# Minibinder variants against a NifU C-terminal domain protein

The target is a bacterial NIF system FeS cluster assembly NifU C-terminal domain-containing protein.

Target sequence: MSDHENLLQRVEEALDTIRPYLLADAGNVSIIEITDEKVLKIKLLGSCESCPMSIMTLKAGIEQAVKKAVPEIISVEAINITPIDDPNAVLPETLR

Starting binder sequence: SDAVAFFRRFLNHLRAMKGPPGYGFIDFTAEFVDMLADEEKSPRIRRQLRDIARELRELRRAKANQ

The two are predicted to dock like this:
């Protein structure tokens, strides 16, 4: 098993801890790639929240769970979410 | 604390919201806020985060009974 395949497996296991919450709302998450810089790119599947605060909270929670389980990952990007410039949706410093 | 302020605004938004915000999402957020409280060193801020998580779970229960 390559180091990359090992990394993907560990990230998948971390995402499995989040999936029950997503599945309860008919959603899911998939891995798109892990870049050479160790950025995890994901795609959110199924029903999407439209509220900017909800989207940012979900991303922050996923990122925290992944980084706790797989410290090599430096950040998480969701490729199918339009960037949000709503000042009320700006995450606090402690969550960035 | 910035986290307390953010989640207080978010909770107020969810309370005012017409239609369901997603029950899984509320549960996820409550768990996330509790995780933040677990790592918080200030007893006052930790209690505020615990209160928010509890209120999120109460909101989830109230909306499920609609």
């Amino acid at each position: 098993m390559s180091d990359h395949e090992n990394l993907l497996q560990r990230v998948e296991e971390a995402l499995d801890t989040i999936r029950p919450y997503l599945l309860a709302d008919a959603g899911n998450v998939s891995i798109i790639e892990i870049t050479d810089e160790k950025v995890l790119k994901i795609k959110l599947l199924g029903s999407c929240e439209s509220c900017p605060m909800s989207i940012m909270t979900l991303k922050a929670g996923i990122e925290q769970a992944v980084k706790k389980a797989v410290p090599e990952i430096i950040s998480v990007e969701a490729i199918n979410i339009t960037p949000i410039d709503d000042p009320n949706a700006v995450l606090p410093e402690t969550l960035r | 604390s910035d986290a307390v302020a953010f989640f207080r605004r978010f909770l107020n938004h969810l309370r005012a919201m017409k239609g369901p915000p997603g029950y899984g999402f509320i549960d996820f957020t409550a768990e996330f806020v509790d995780m933040l409280a677990d790592e918080e060193k200030s007893p006052r801020i930790r209690r505020q985060l615990r209160d928010i998580a509890r209120e999120l779970r109460e909101l989830r229960r109230a909306k499920a009974n609609q």

All structures and binding effects described here are computer predictions, not measurements.

1. How should Asp2Ala/Phe28Asn rank against the starting binder? Far below it in predicted binding, so the start remains the parent sequence, the best design so far. In the parent, Asp2 on helix 1 rests against target Pro92, and Phe28 on helix 2 sits among target Ile18, Tyr21, Leu58 and Gly61. The variant cannot be placed reliably. Polar asparagine probably suits that hydrophobic patch poorly, though the two mutations are not separated.

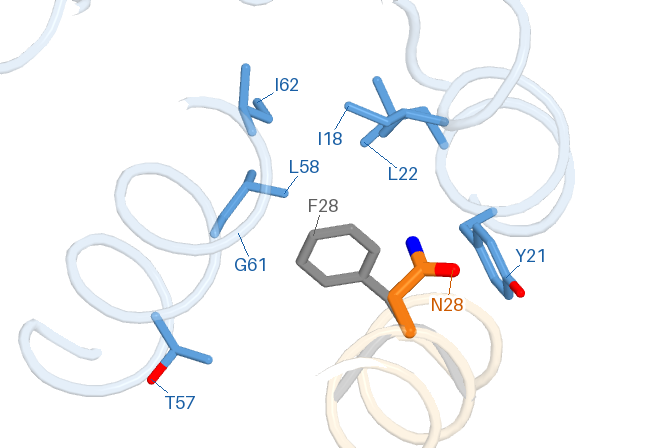
Phe28Asn, overlaid on the parent's pose, with the old side chain gray, the new one orange and target residues, including Ile18, Tyr21 and Leu58, blue. Each close-up shows one of several predicted models, with close polar atoms joined by dashes; the text follows the consensus of the predictions, so the two can differ.

2. What is the effect of Phe10Met/Gly24Leu on binding? Very unfavourable in the prediction, and the parent sequence stays. Binder Phe10 lies against target Met53, Ser54 and Thr57, while the backbone of Gly24, early in helix 2, hydrogen-bonds to target Asp25. No dependable complex emerges for the variant. Leucine may crowd that backbone bond, although losing the Phe10 ring could also matter.

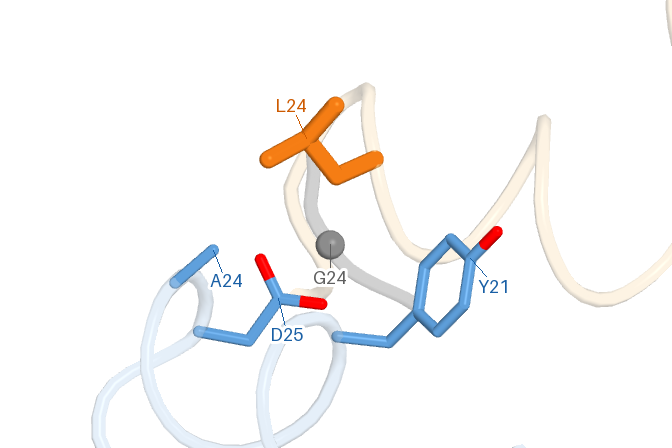
Gly24Leu beside target Tyr21, Ala24 and Asp25.

3. Can Gly22Arg/Phe25Lys be ordered without fear of losing binding? No, binding is expected to drop sharply, and neither mutation is kept. Binder loop residue Gly22 only grazes target Asp25 and Glu49, but Phe25 covers target Ser54, Thr57 and Leu58 and bonds to Asp25 through its backbone. The variant's position is uncertain; burying a charge in place of the ring is one plausible cost.

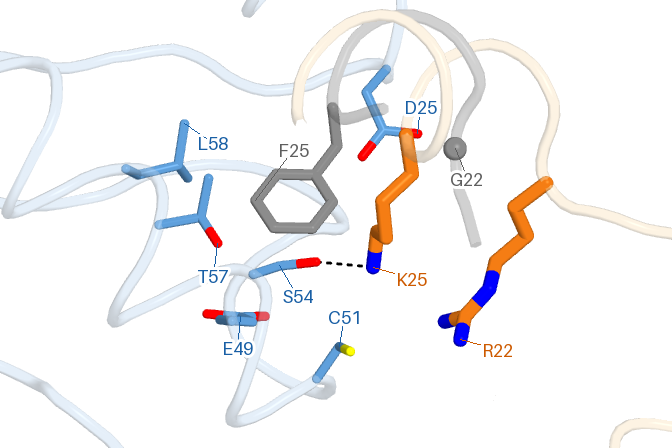
Gly22Arg/Phe25Lys near target Asp25, Glu49, Ser54, Thr57 and Leu58.

4. Compared with the parent sequence, does Phe6Tyr improve binding? Yes, predicted binding improves greatly, and this variant becomes the parent. On helix 1, Phe6 contacts target Met53, Ala89, Leu91 and Pro92. Tyrosine keeps all but Ala89, reaches target Leu95 and hydrogen-bonds to target Thr57, suggesting that its hydroxyl adds a polar anchor while the ring still packs. Elsewhere, binder Asp2 gains a hydrogen bond to target Thr94 and binder His13 meets Met53, while binder Phe32 leaves Leu95.

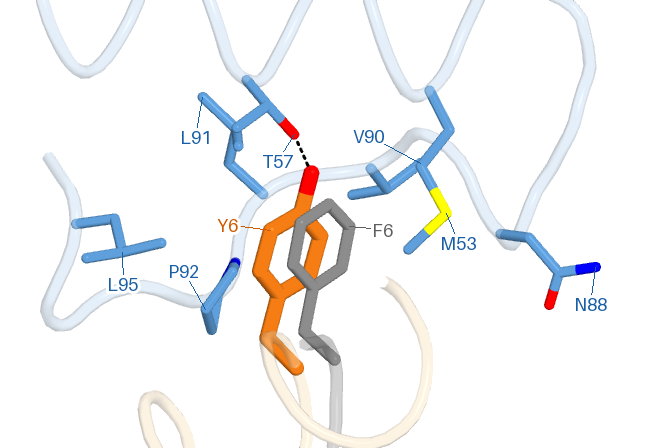
Phe6Tyr among target Met53, Thr57, Leu91, Pro92 and Leu95.

5. Should Phe28Arg/Glu31Gln go forward? No, it is predicted to undermine binding severely. Binder Phe28 nestles among target Ile18, Tyr21, Leu58, Gly61 and Ile62, whereas Glu31, a turn along helix 2, only brushes Tyr21. The variant has no trustworthy bound structure. Charged arginine in a hydrophobic pocket seems a likelier cause than the mild change to glutamine.

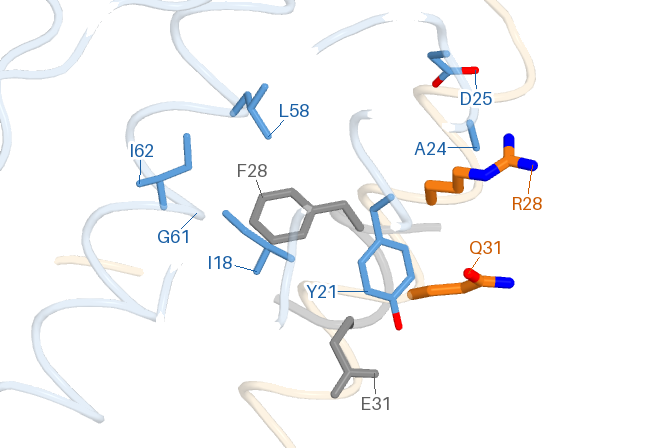
Phe28Arg/Glu31Gln with target Ile18, Tyr21, Leu58 and Ile62.

6. How does Tyr6Leu/Pro21Glu look for binding? Poor: modelled binding deteriorates greatly, and the pair is dropped. Binder Tyr6 bonds to target Thr57 and lies against Met53, Leu91, Pro92 and Leu95, while Pro21 in the binder's loop hardly reaches target Glu49. The new contacts cannot be read reliably. Leucine lacks both ring and hydroxyl, which may explain the loss, though glutamate could also repel Glu49.

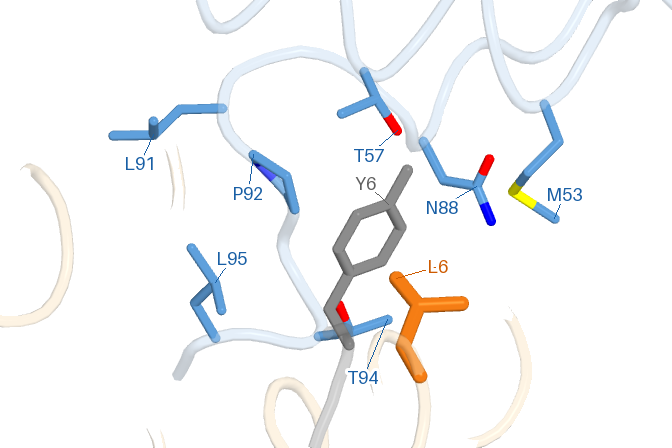
Tyr6Leu with target Met53, Thr57, Leu91 and Pro92.

7. Where should Phe10Thr/Phe32Val rank against the parent sequence? Below it in predicted binding, so the parent stands. Phe10 covers target Met53, Ser54 and Thr57, but threonine only skims Met53 and Thr57. On helix 2, Phe32 meets target Ala60, Gly61 and Gln64, but valine scarcely reaches Gly61. Binder Asp2 also loses target Thr94, and Tyr6 loses target Leu95. Both replacements are short and β-branched, so they may leave gaps and favour the helices less.

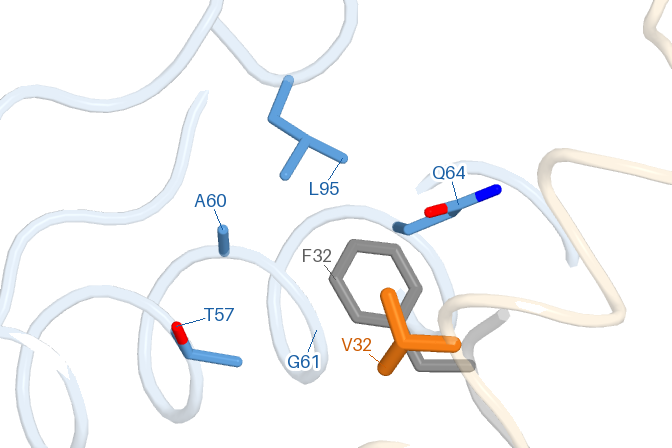
Phe32Val facing target Ala60, Gly61 and Gln64.

8. What effect does Glu39Tyr have on binding? A neutral one: predicted binding is about the same, and the mutation is not adopted. Either side chain at this helix 2 position makes only glancing contact with target Lys68, suggesting a peripheral site. Binder Tyr6 gains a bond to the target Met53 backbone, while binder His13 and Leu36 lose their packing against Met53 and Gln64, respectively.

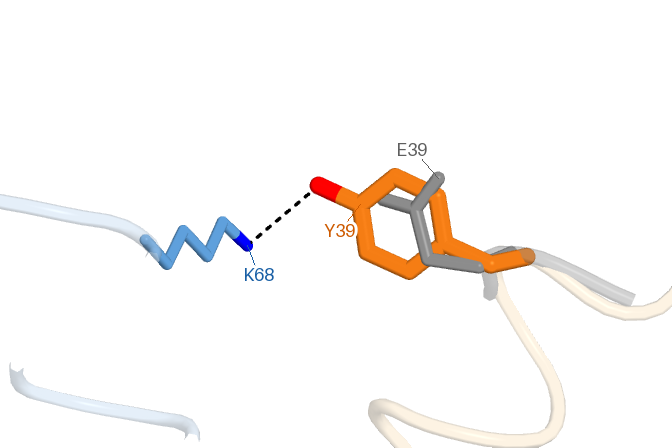
Glu39Tyr beside target Lys68.

9. Is Gly24Ile safe to order without losing binding? No, computed binding falls steeply, and glycine stays. The parent's Gly24 backbone bonds to target Asp25, whereas the variant finds no convincing placement. This mutation comes alone, so position 24 itself is sensitive, probably because a branched side chain blocks the close approach that glycine allows.

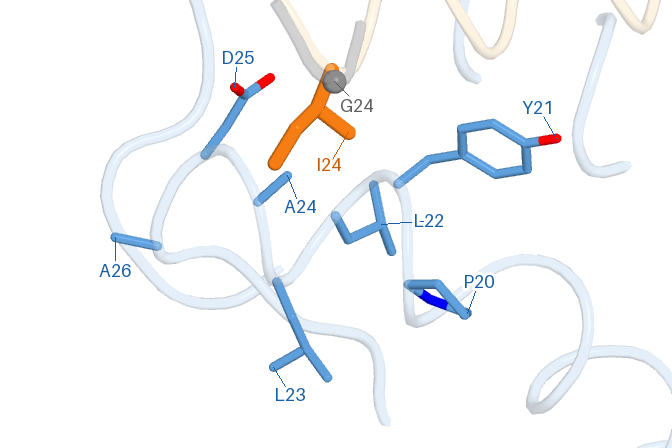
Gly24Ile, overlaid on the parent's pose, near target Tyr21, Ala24 and Asp25.

10. Does Asp2Asn/Phe10Tyr bind better than the parent sequence? No, predicted binding declines, and the parent is retained. Asp2 contacts target Pro92 and hydrogen-bonds to Thr94; asparagine merely brushes Thr94. Tyr10 only grazes target Met53 and Ser54, where phenylalanine sits against both and Thr57. Nearby contacts shift too, with binder Ala3 gaining target Leu95 and binder His13 losing Met53. The added hydroxyl may fit badly at position 10, but its effect is not isolated.

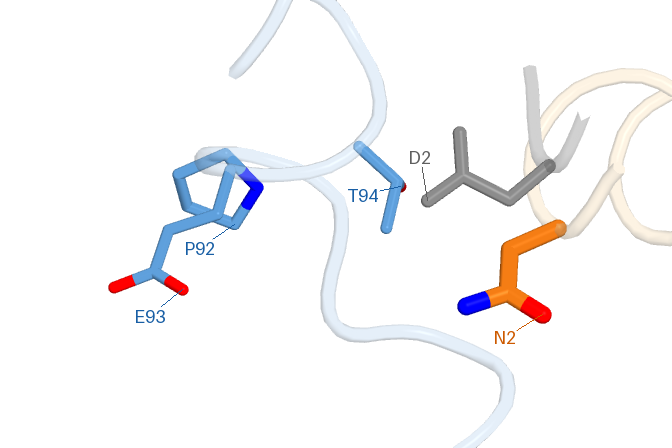
Asp2Asn near target Pro92, Glu93 and Thr94.

11. Should Asp2Ser/Tyr23Leu be included in affinity maturation? Yes, it is predicted to boost binding and becomes the parent sequence. Ser2 gives up the hydrogen bond to target Thr94, so that bond appears dispensable. Leu23, early in helix 2, keeps tyrosine's backbone bond to target Asp25. Binder Tyr6 adds a bond to the target Met53 backbone, and binder Phe25 reaches target Glu49. These gains may help, but neither mutation can be credited alone.

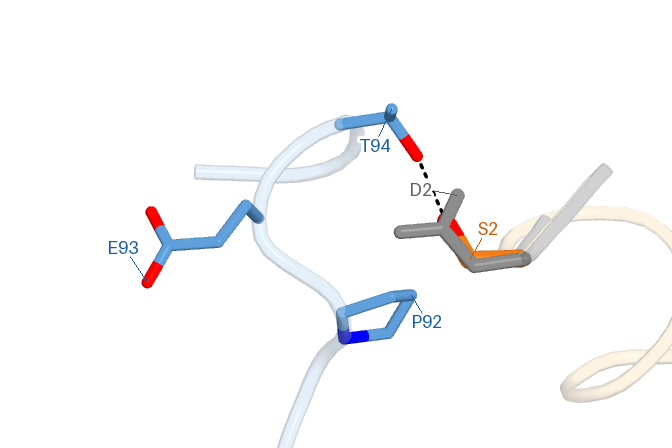
Asp2Ser near target Pro92, Glu93 and Thr94.

12. How does binding look with Gly24Trp? Much poorer in the prediction, so it is left out. Tryptophan spreads over target Tyr21, Leu22, Ala24, Asp25 and Leu58 and still hydrogen-bonds to Asp25. However, binder Leu23 and Phe25 lose their backbone bonds to Asp25, and binder Gly22 loses its bond to target Glu49. The bulk apparently pushes this backbone segment away, at a cost the extra packing cannot repay.

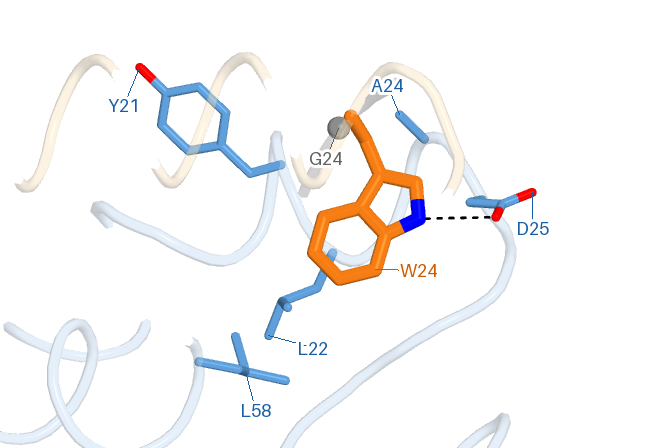
Gly24Trp against target Tyr21, Leu22, Ala24, Asp25 and Leu58.

13. How should Phe10Leu/Glu31Leu rank against the parent sequence? Above it in predicted binding, making this the new parent. Leu10 retains target Met53 and Thr57 but not Ser54, and Leu31 lies against target Tyr21, as glutamate does. Binder Met35 gains target Ala65, while binder Gly22 loses its backbone bond to target Glu49. Leucine favours helices and may suit the Tyr21 ring better than a carboxylate, though either mutation could supply the gain.

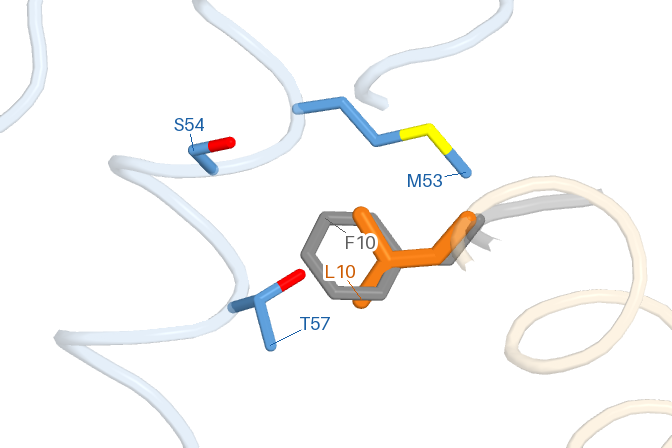
Phe10Leu with target Met53, Ser54 and Thr57.

14. How is the effect of Ser2Asn/Pro21Arg best described? As neutral: modelled binding is essentially unaltered, and the parent sequence stays. Ser2 lightly touches target Pro92 and Thr94, and asparagine only Pro92. In the binder's loop, Pro21 skims target Glu49 and Ser54, and arginine only Glu49. Both positions seem marginal here, with no salt bridge evident despite the opposite charges.

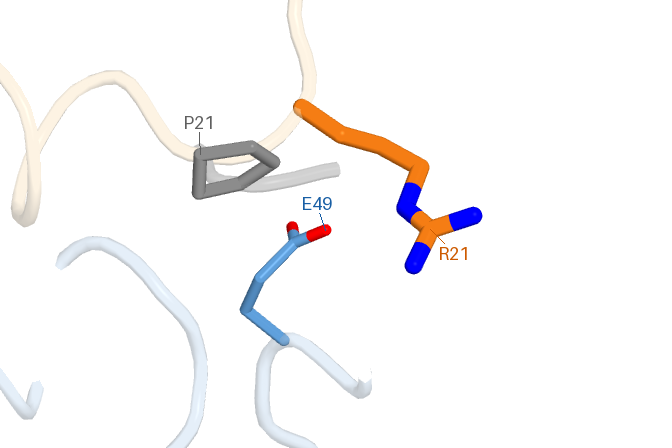
Pro21Arg near target Glu49, with the parent overlaid on the variant's pose.

15. Can Phe28Thr be ordered without risk to binding? No, a large loss is expected, and phenylalanine is kept. Binder Phe28 fills the pocket formed by target Ile18, Tyr21, Leu58, Gly61 and Ile62; with threonine, no reliable binding arrangement is found. This lone mutation supports a role for Phe28 as a hydrophobic anchor that a small polar side chain cannot replace.

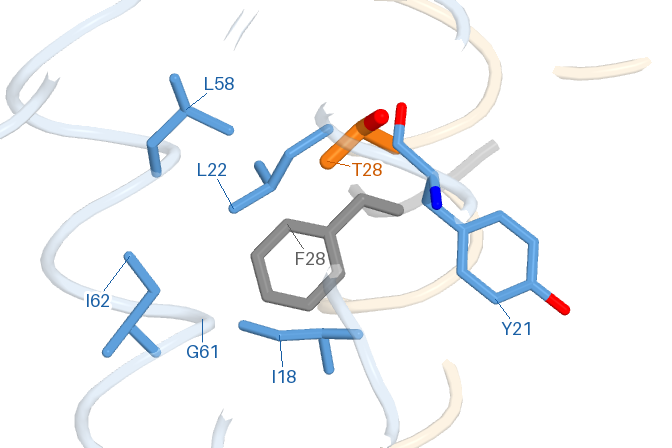
Phe28Thr among target Ile18, Tyr21, Leu58, Gly61 and Ile62.

16. Relative to the parent sequence, does Asp27Phe improve binding? No, predicted binding declines sharply, and aspartate remains. Both side chains lean on target Tyr21 from helix 2. Further along that helix, binder Phe28, Phe32 and Met35 lose target Ile62, Leu95 and Ala65, respectively. The larger ring may shift the helix, although these changes do not fully explain so large a drop.

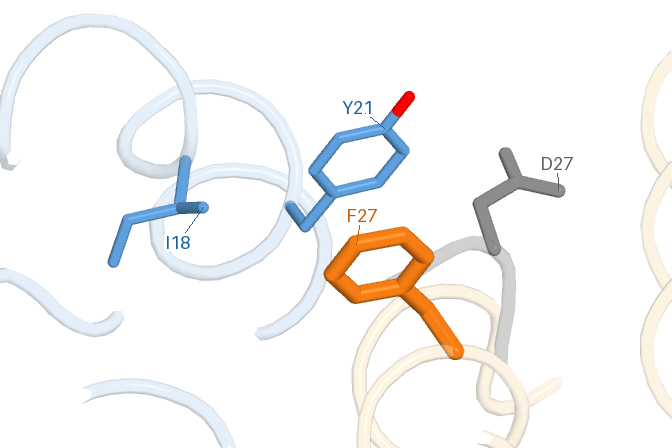
Asp27Phe beside target Ile18 and Tyr21.

17. Should Ser2Pro/Glu39Asp go forward? It is optional, since predicted binding seems unaffected, and the parent sequence is kept. Pro2 grazes target Pro92, as serine does, but loses the slight touch on Thr94. Asp39 brushes target Gln64 and Lys68, where glutamate brushes only Gln64. Target Leu95 exchanges contact with binder Phe32 for Tyr6. Both mutations probably lie too near the interface's edge to matter.

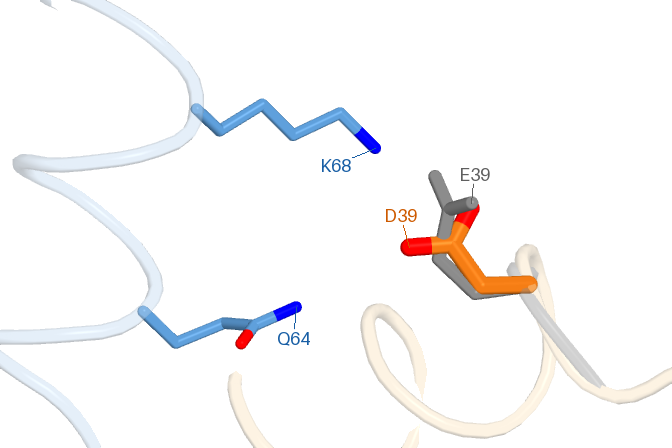
Glu39Asp near target Gln64 and Lys68.

The best design overall is variant 13, which carries Asp2Ser/Phe6Tyr/Phe10Leu/Tyr23Leu/Glu31Leu and is predicted to bind far better than the start, with a confidently modelled interface.

Final binder sequence: SSAVAYFRRLLNHLRAMKGPPGLGFIDFTALFVDMLADEEKSPRIRRQLRDIARELRELRRAKANQ

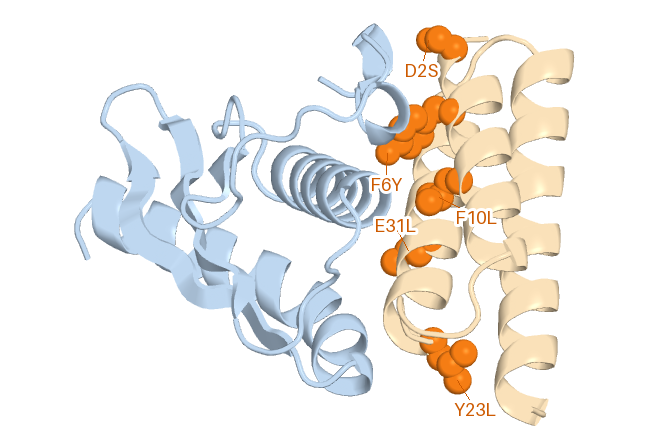
The final complex, with the target pale blue, the binder pale orange and side chains that differ from the start as orange spheres.

Against this target, the predictions favour hydrophobic packing secured by hydrogen bonds. On binder helix 1, they favour tyrosine at position 6, bonding to target Thr57 and the Met53 backbone, and a nonpolar residue such as leucine at 10. On helix 2, they favour Phe28 in the pocket around target Ile18 and Leu58, and glycine at 24, which lets the backbone of binder residues 23 to 25 engage target Asp25. Binder Phe25, Leu31 and Phe32 extend the packing, though the evidence for them, as for position 10, comes from paired mutations. Binder positions 2 and 39 appear tolerant. The changes to avoid are bulk at 24, phenylalanine at 27, polar or charged residues at 28 and, less certainly, loss of the rings at 6, 25 and 32.